Side chains at the interface of a minibinder and a DUF493 protein

The starting design is a 91-residue minibinder that lays its third and fourth helices across the strands and an adjoining loop of its target, a DUF493 domain-containing protein from Acidithiobacillaceae. All structures and binding effects described here are computed predictions, not laboratory measurements.

Target sequence: MKTETRQADDFPHLHHVKVIGQHADLLGAVREAVEPHAPDLPESAFALRPSSQGQYLSVTISLEIQNEAQLLNIYTAVKAVDGVILCL

Starting design: SDFEKVYNELVNIFKTQKGLSKKQRMQNFRDYMRNYLATHPLSPVDRYKIKIILEAVEFILEELRSLGLSSDEAFQSIYEQIKALMERLMQ

A model of the two together, with the target as the first chain:
Amino acid sequence: MKTETRQADDFPHLHHVKVIGQHADLLGAVREAVEPHAPDLPESAFALRPSSQGQYLSVTISLEIQNEAQLLNIYTAVKAVDGVILCL
Amino acid sequence: SDFEKVYNELVNIFKTQKGLSKKQRMQNFRDYMRNYLATHPLSPVDRYKIKIILEAVEFILEELRSLGLSSDEAFQSIYEQIKALMERLMQ
């Protein structure tokens, strides 16, 4: 009996990735960035909200994450989108 | 410039208010900017820059509240990202 890892038991799980930025089509750019790492997400997985004065947009991506590498790849990809200021 | 003073106050708040959670420190920065805009004559450029930072901070606080996120780790990350945004605006 070698090693039991609880982190392998923590996947899959539902995760909410939140991306805030200044981009005319933040939703489209984020969808494109996520696609290689989580293909075939429905439109309902993405929620878009503007800030009060419209200076910023927030995209929330709700998906079942299969493993840590997938989650890290998604954050890396969305952080690289032009105009992104914050990922949570 | 007035924007530089506001930037320095963000750094000062996070450096000196160590008895307060990082969430409370960011809320104090929001309140500082609201007051600054209300009480200081500002060039159009400085007013614009302070307004866009204030809108970002208000939006982030609301998004984190809706997610139930209040940890110091989350707010440290936000501090670093807002600081970086302000530094870009000073260039």

On the binder's third helix, I52, E55 and A56 meet the target loop running from S51 to Y56. Binder F59 lies between that loop and the strands, and binder E63 forms salt bridges with target K18 and R49. The fourth helix rests on a hydrophobic patch made of target I85, L86 and L88. Each variant is made from the best design so far and compared with it.

The first mutation, E55S, is predicted to weaken binding. The glutamate hydrogen-bonds to target S51 and to the backbone of Q53, G54 and Q55. Serine is probably too short to reach these partners, though the variant has no reliable modelled placement to confirm it.

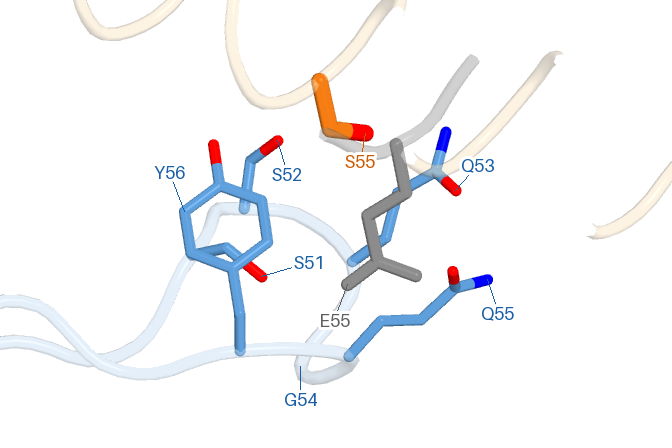
E55S beside the target loop from S51 to Y56, with the old side chain in gray, the new one in orange and target residues in blue. Dashes in these pictures mark polar contacts in a single prediction; the description keeps to bonds found in a majority of the models.

A56Q is computed to be strongly unfavorable. The alanine sits against target Y56, and with glutamine the binder's position becomes uncertain. A polar amide may be a poor match for this largely hydrophobic spot.

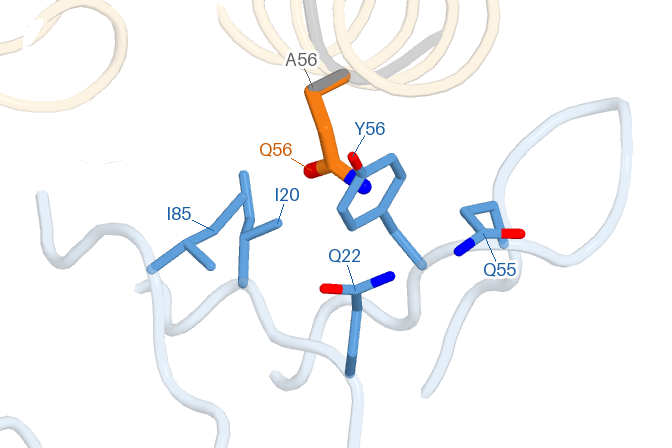
A56Q laid onto the earlier design's pose, near target I20, Y56 and I85.

Together, F59N and Q81D are predicted to be highly damaging. The phenylalanine touches target I20, R49 to S51 and Y56 to S58, while the glutamine leans on target L86. No dependable arrangement emerges for the variant, and the loss cannot be divided between its two mutations.

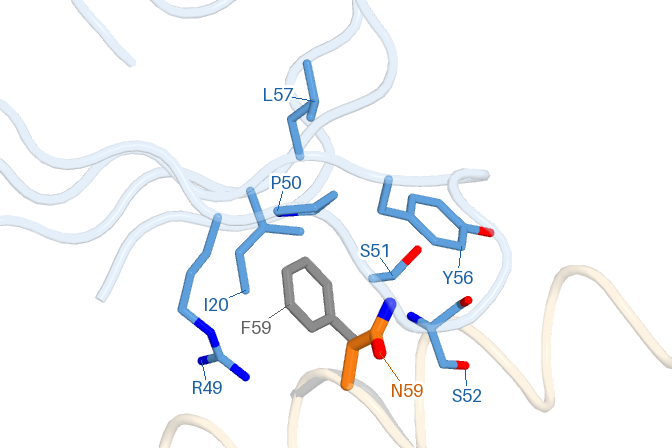
F59N laid onto the earlier design's pose, among target I20, R49, P50 and Y56.

F59W is predicted to destabilize the complex greatly. Tryptophan keeps an aromatic ring, yet the binder no longer settles clearly on the target. The space between target I20 and the loop may not accommodate the larger ring system.

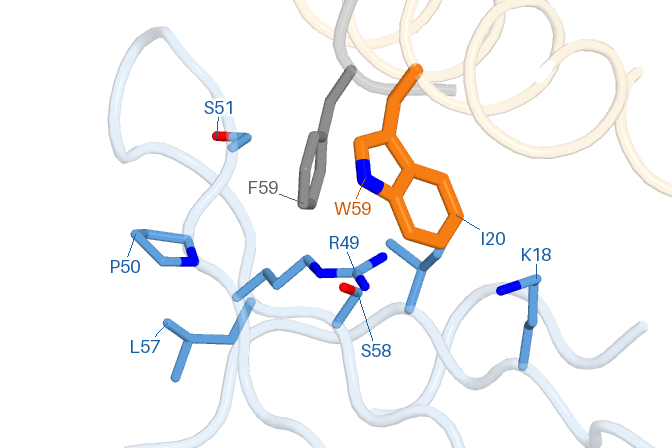
F59W with target K18, I20, R49, P50 and S58.

I60L is predicted to be deleterious. The isoleucine contacts target L86, while the leucine's contacts cannot be assigned with confidence. The two residues match in size and are both hydrophobic, so their different branching may be responsible.

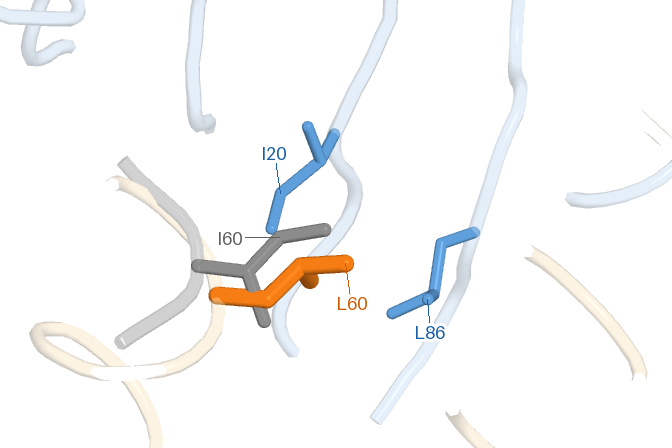
I60L next to target I20 and L86.

E62Y comes out as neutral in the prediction and is not kept. The glutamate only grazes target R49, whereas tyrosine lies against it and makes a hydrogen bond. An added contact does not necessarily make a better design.

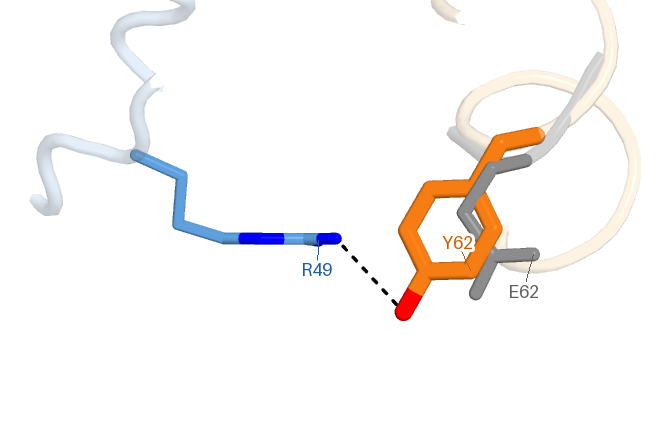
E62Y facing target R49.

With F59Q, binding is predicted to weaken sharply, and the binding geometry is left unresolved. A flexible, polar glutamine presumably cannot replace the flat surface that phenylalanine offers target I20, P50 and Y56.

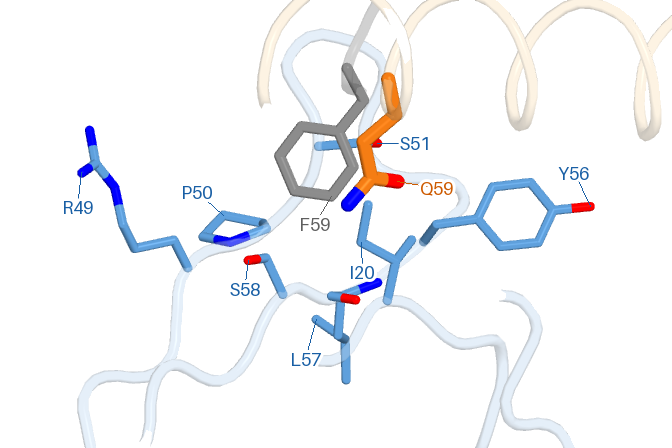
F59Q among target I20, P50, S51, Y56 and S58.

With L85F, binding is predicted to strengthen greatly. On the fourth helix, leucine reaches only target I85, while phenylalanine keeps that contact and adds target Y56. The ring appears to join the hydrophobic patch to the loop already held by the third helix. This variant becomes the best design so far.

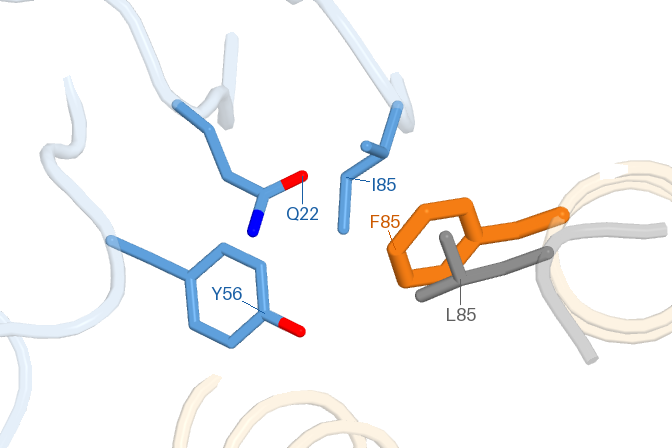
L85F with target Q22, Y56 and I85.

L69Q is predicted to be tolerated, without any gain, and is set aside. This binder loop leucine brushes target E4, and glutamine finds no lasting partner, so there seems to be little at stake.

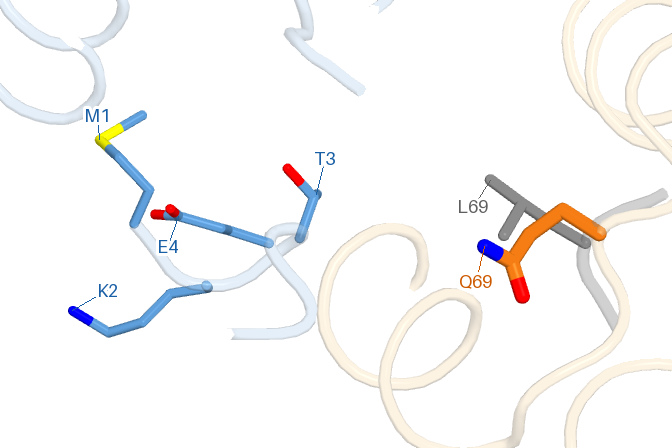
L69Q near target residues M1 to E4.

The pair A56V and E73S is computed to be very unfavorable. Valine adds target I85 to the existing contact with Y56, while serine gives up target E4 and only skims T5. Elsewhere, binder I52 loses target Q55, and binder E55 loses its packing against target S51 and its hydrogen bond to G54. A loosened hold on the loop may explain the result, but neither mutation is tested alone.

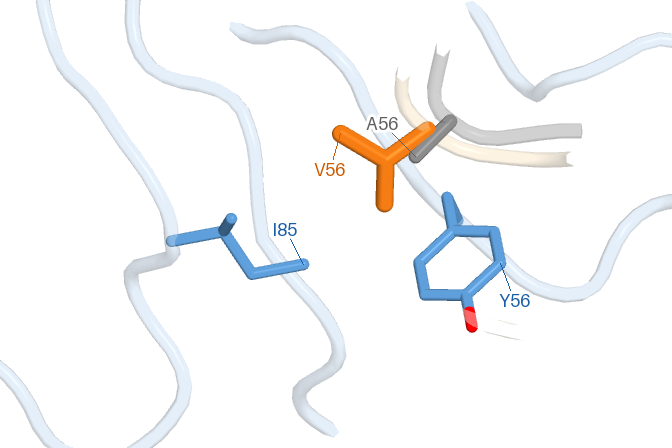
A56V beside target Y56 and I85.

E73A is predicted to be neutral and is not carried forward. Alanine drops the contact with target E4 at no apparent cost. That suggests valine was the larger problem in the preceding pair, although alanine and serine need not behave alike.

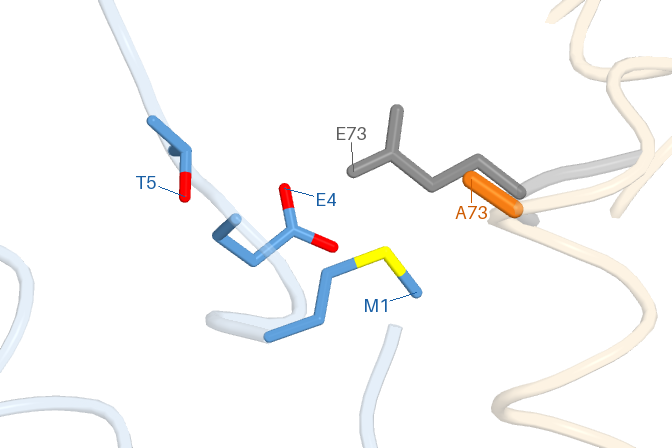
E73A near target M1, E4 and T5.

Combining I52L with I60T is predicted to be beneficial. Leucine retains the contact with target Q55 and the backbone hydrogen bond to target Y56, and now also nestles against that tyrosine. Threonine trades firm contact with target L86 for light touches on I20, L86 and L88. The added packing is a plausible cause, but the two effects are not separated. Both mutations are kept.

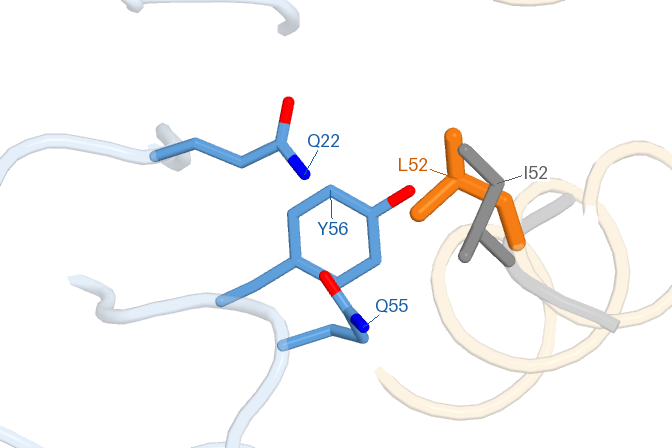
I52L with target Q22, Q55 and Y56.

F59Y with F85I is predicted to be severely deleterious. Both phenylalanines contact target Y56, and once they are replaced the binder cannot be placed reliably. The added hydroxyl may fit poorly at binder position 59, isoleucine may fall short at 85, or both.

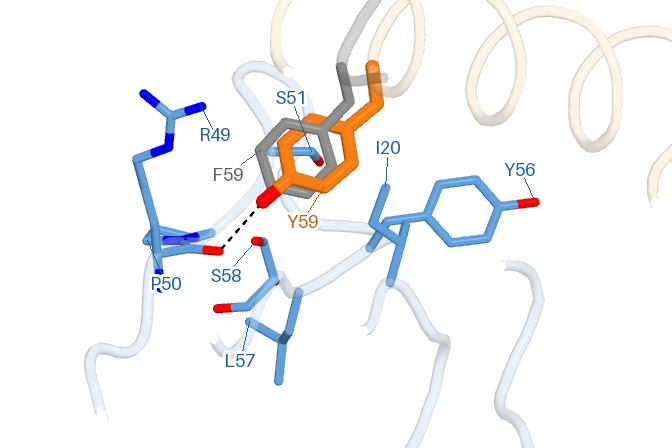
F59Y among target I20, R49, P50, Y56 and S58.

E63W is predicted to destabilize the complex markedly. Glutamate makes salt bridges with target K18 and R49 and a hydrogen bond to S58. Tryptophan touches target K18 and L88 but makes none of those bonds, and binder L67 and I78 lose contacts too. This positively charged patch seems to need a negative partner more than it needs bulk.

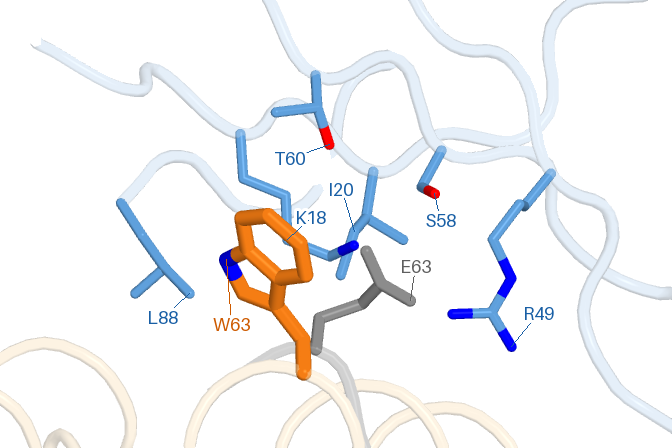
E63W with target K18, R49, S58 and L88.

For Q81F, the computed effect is strongly unfavorable. Glutamine rests on target L86 and hydrogen-bonds to the backbone of C87. Phenylalanine contacts target I85 instead, while binder L67, I78 and I82 lose their contacts with target H16, L88 and L86, respectively. New packing by binder E63 and L67 does not compensate, which suggests that the amide helps anchor the fourth helix to the strand.

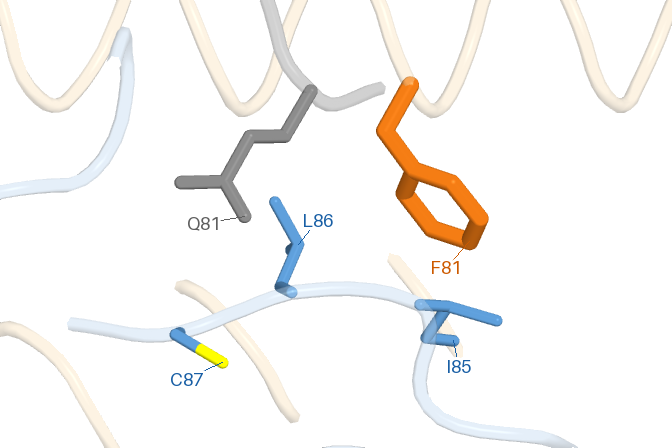
Q81F alongside target I85, L86 and C87.

I78W is predicted to be damaging. Isoleucine fits against target L86 and L88, whereas tryptophan makes only glancing contact with L86. The bigger side chain packs less, probably because its rigid rings cannot settle into the same space.

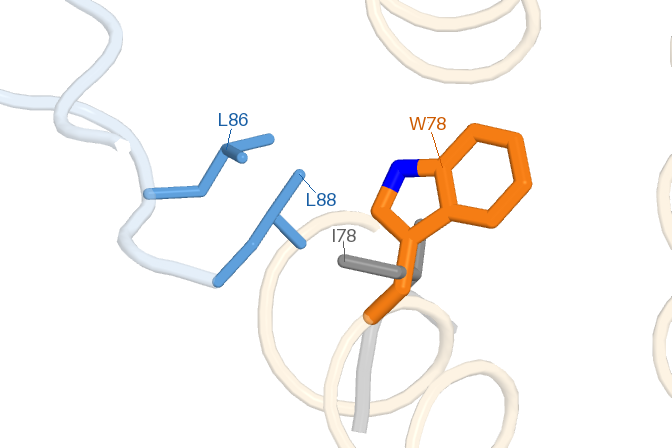
I78W beside target L86 and L88.

L64A is predicted to stabilize the complex. Alanine gives up most of the leucine's contact with target L88, and binder I78 loses target L86. In exchange, binder T60, E63 and L67 gain contacts with target L86, I20 and L88, respectively. Removing bulk may let the third helix sit more snugly on the strands, and the mutation joins the best design so far.

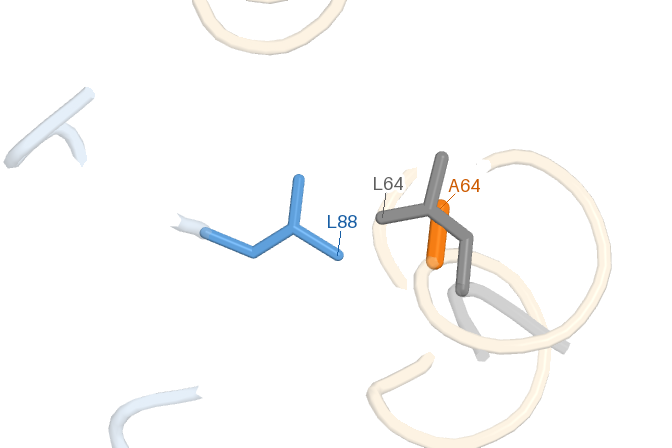
L64A facing target L88.

Q17N and A56L together are predicted to be neutral, and neither is kept. Binder position 17 has no persistent target contact either way. Leucine at 56 keeps target Y56 and adds I85 and L86, so size alone is unlikely to explain the earlier results there, although the surrounding binder has since changed.

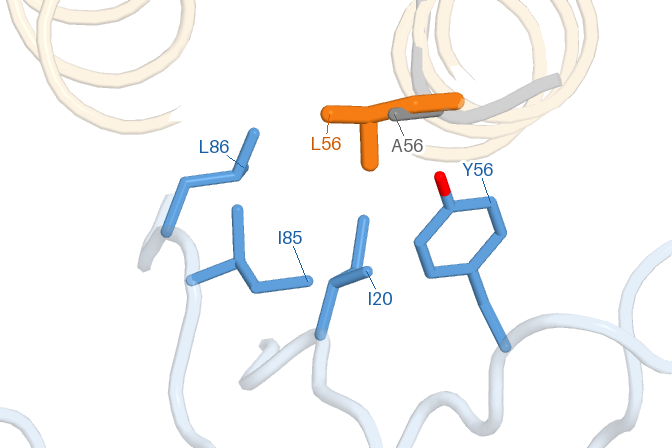
A56L with target I20, Y56, I85 and L86.

S66K is predicted to leave binding about the same and is not adopted. Serine hydrogen-bonds to target K18. Lysine instead lies against target R49, bringing like charges together, and binder E62 loses its salt bridge to that arginine. The contacts do not explain why this is tolerated.

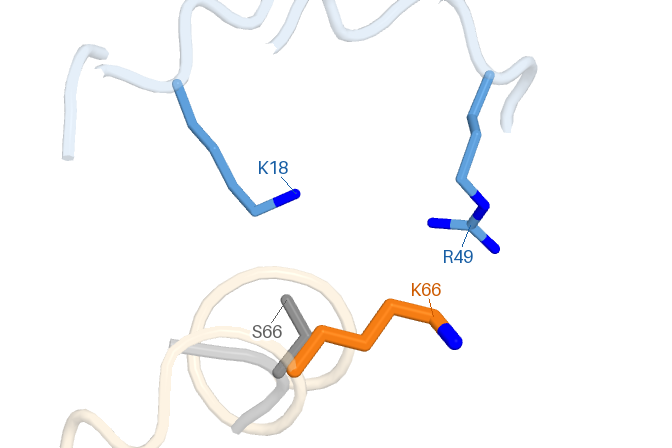
S66K near target K18 and R49.

The best design overall carries I52L, I60T, L64A and L85F, and is predicted to bind much more favorably than the start.

Final design: SDFEKVYNELVNIFKTQKGLSKKQRMQNFRDYMRNYLATHPLSPVDRYKIKLILEAVEFTLEEARSLGLSSDEAFQSIYEQIKAFMERLMQ

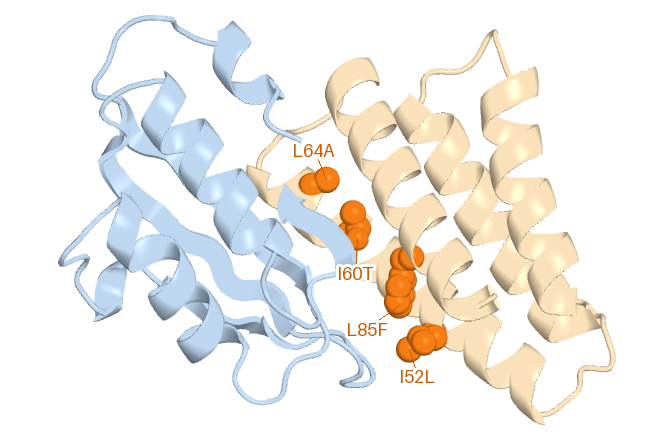
The whole final complex, with the target in pale blue, the binder in pale orange and the side chains that differ from the start as orange spheres.

Against this target, the predictions favor a binder that holds the S51 to Y56 loop with both hydrogen bonds and hydrophobic packing. That means glutamate at binder position 55 for the loop backbone, and phenylalanines at 59 and 85 against target Y56. Along the strands, they favor glutamate at binder position 63 for target K18 and R49, glutamine at 81 for the backbone of target C87, isoleucine at 78 for target L88, and a small alanine at 64. Leucine at 52 and threonine at 60 are favored as a pair.

The changes to avoid, by the same predictions, are replacing binder F59, even with tryptophan, shortening E55 to serine, putting leucine at 60, and placing large aromatics at 63, 78 or 81. Binder position 56 accepts alanine or, in the final setting, leucine, but disfavors glutamine and probably valine. Positions 62, 66, 69 and 73 tolerate the single mutations tried, with no predicted gain.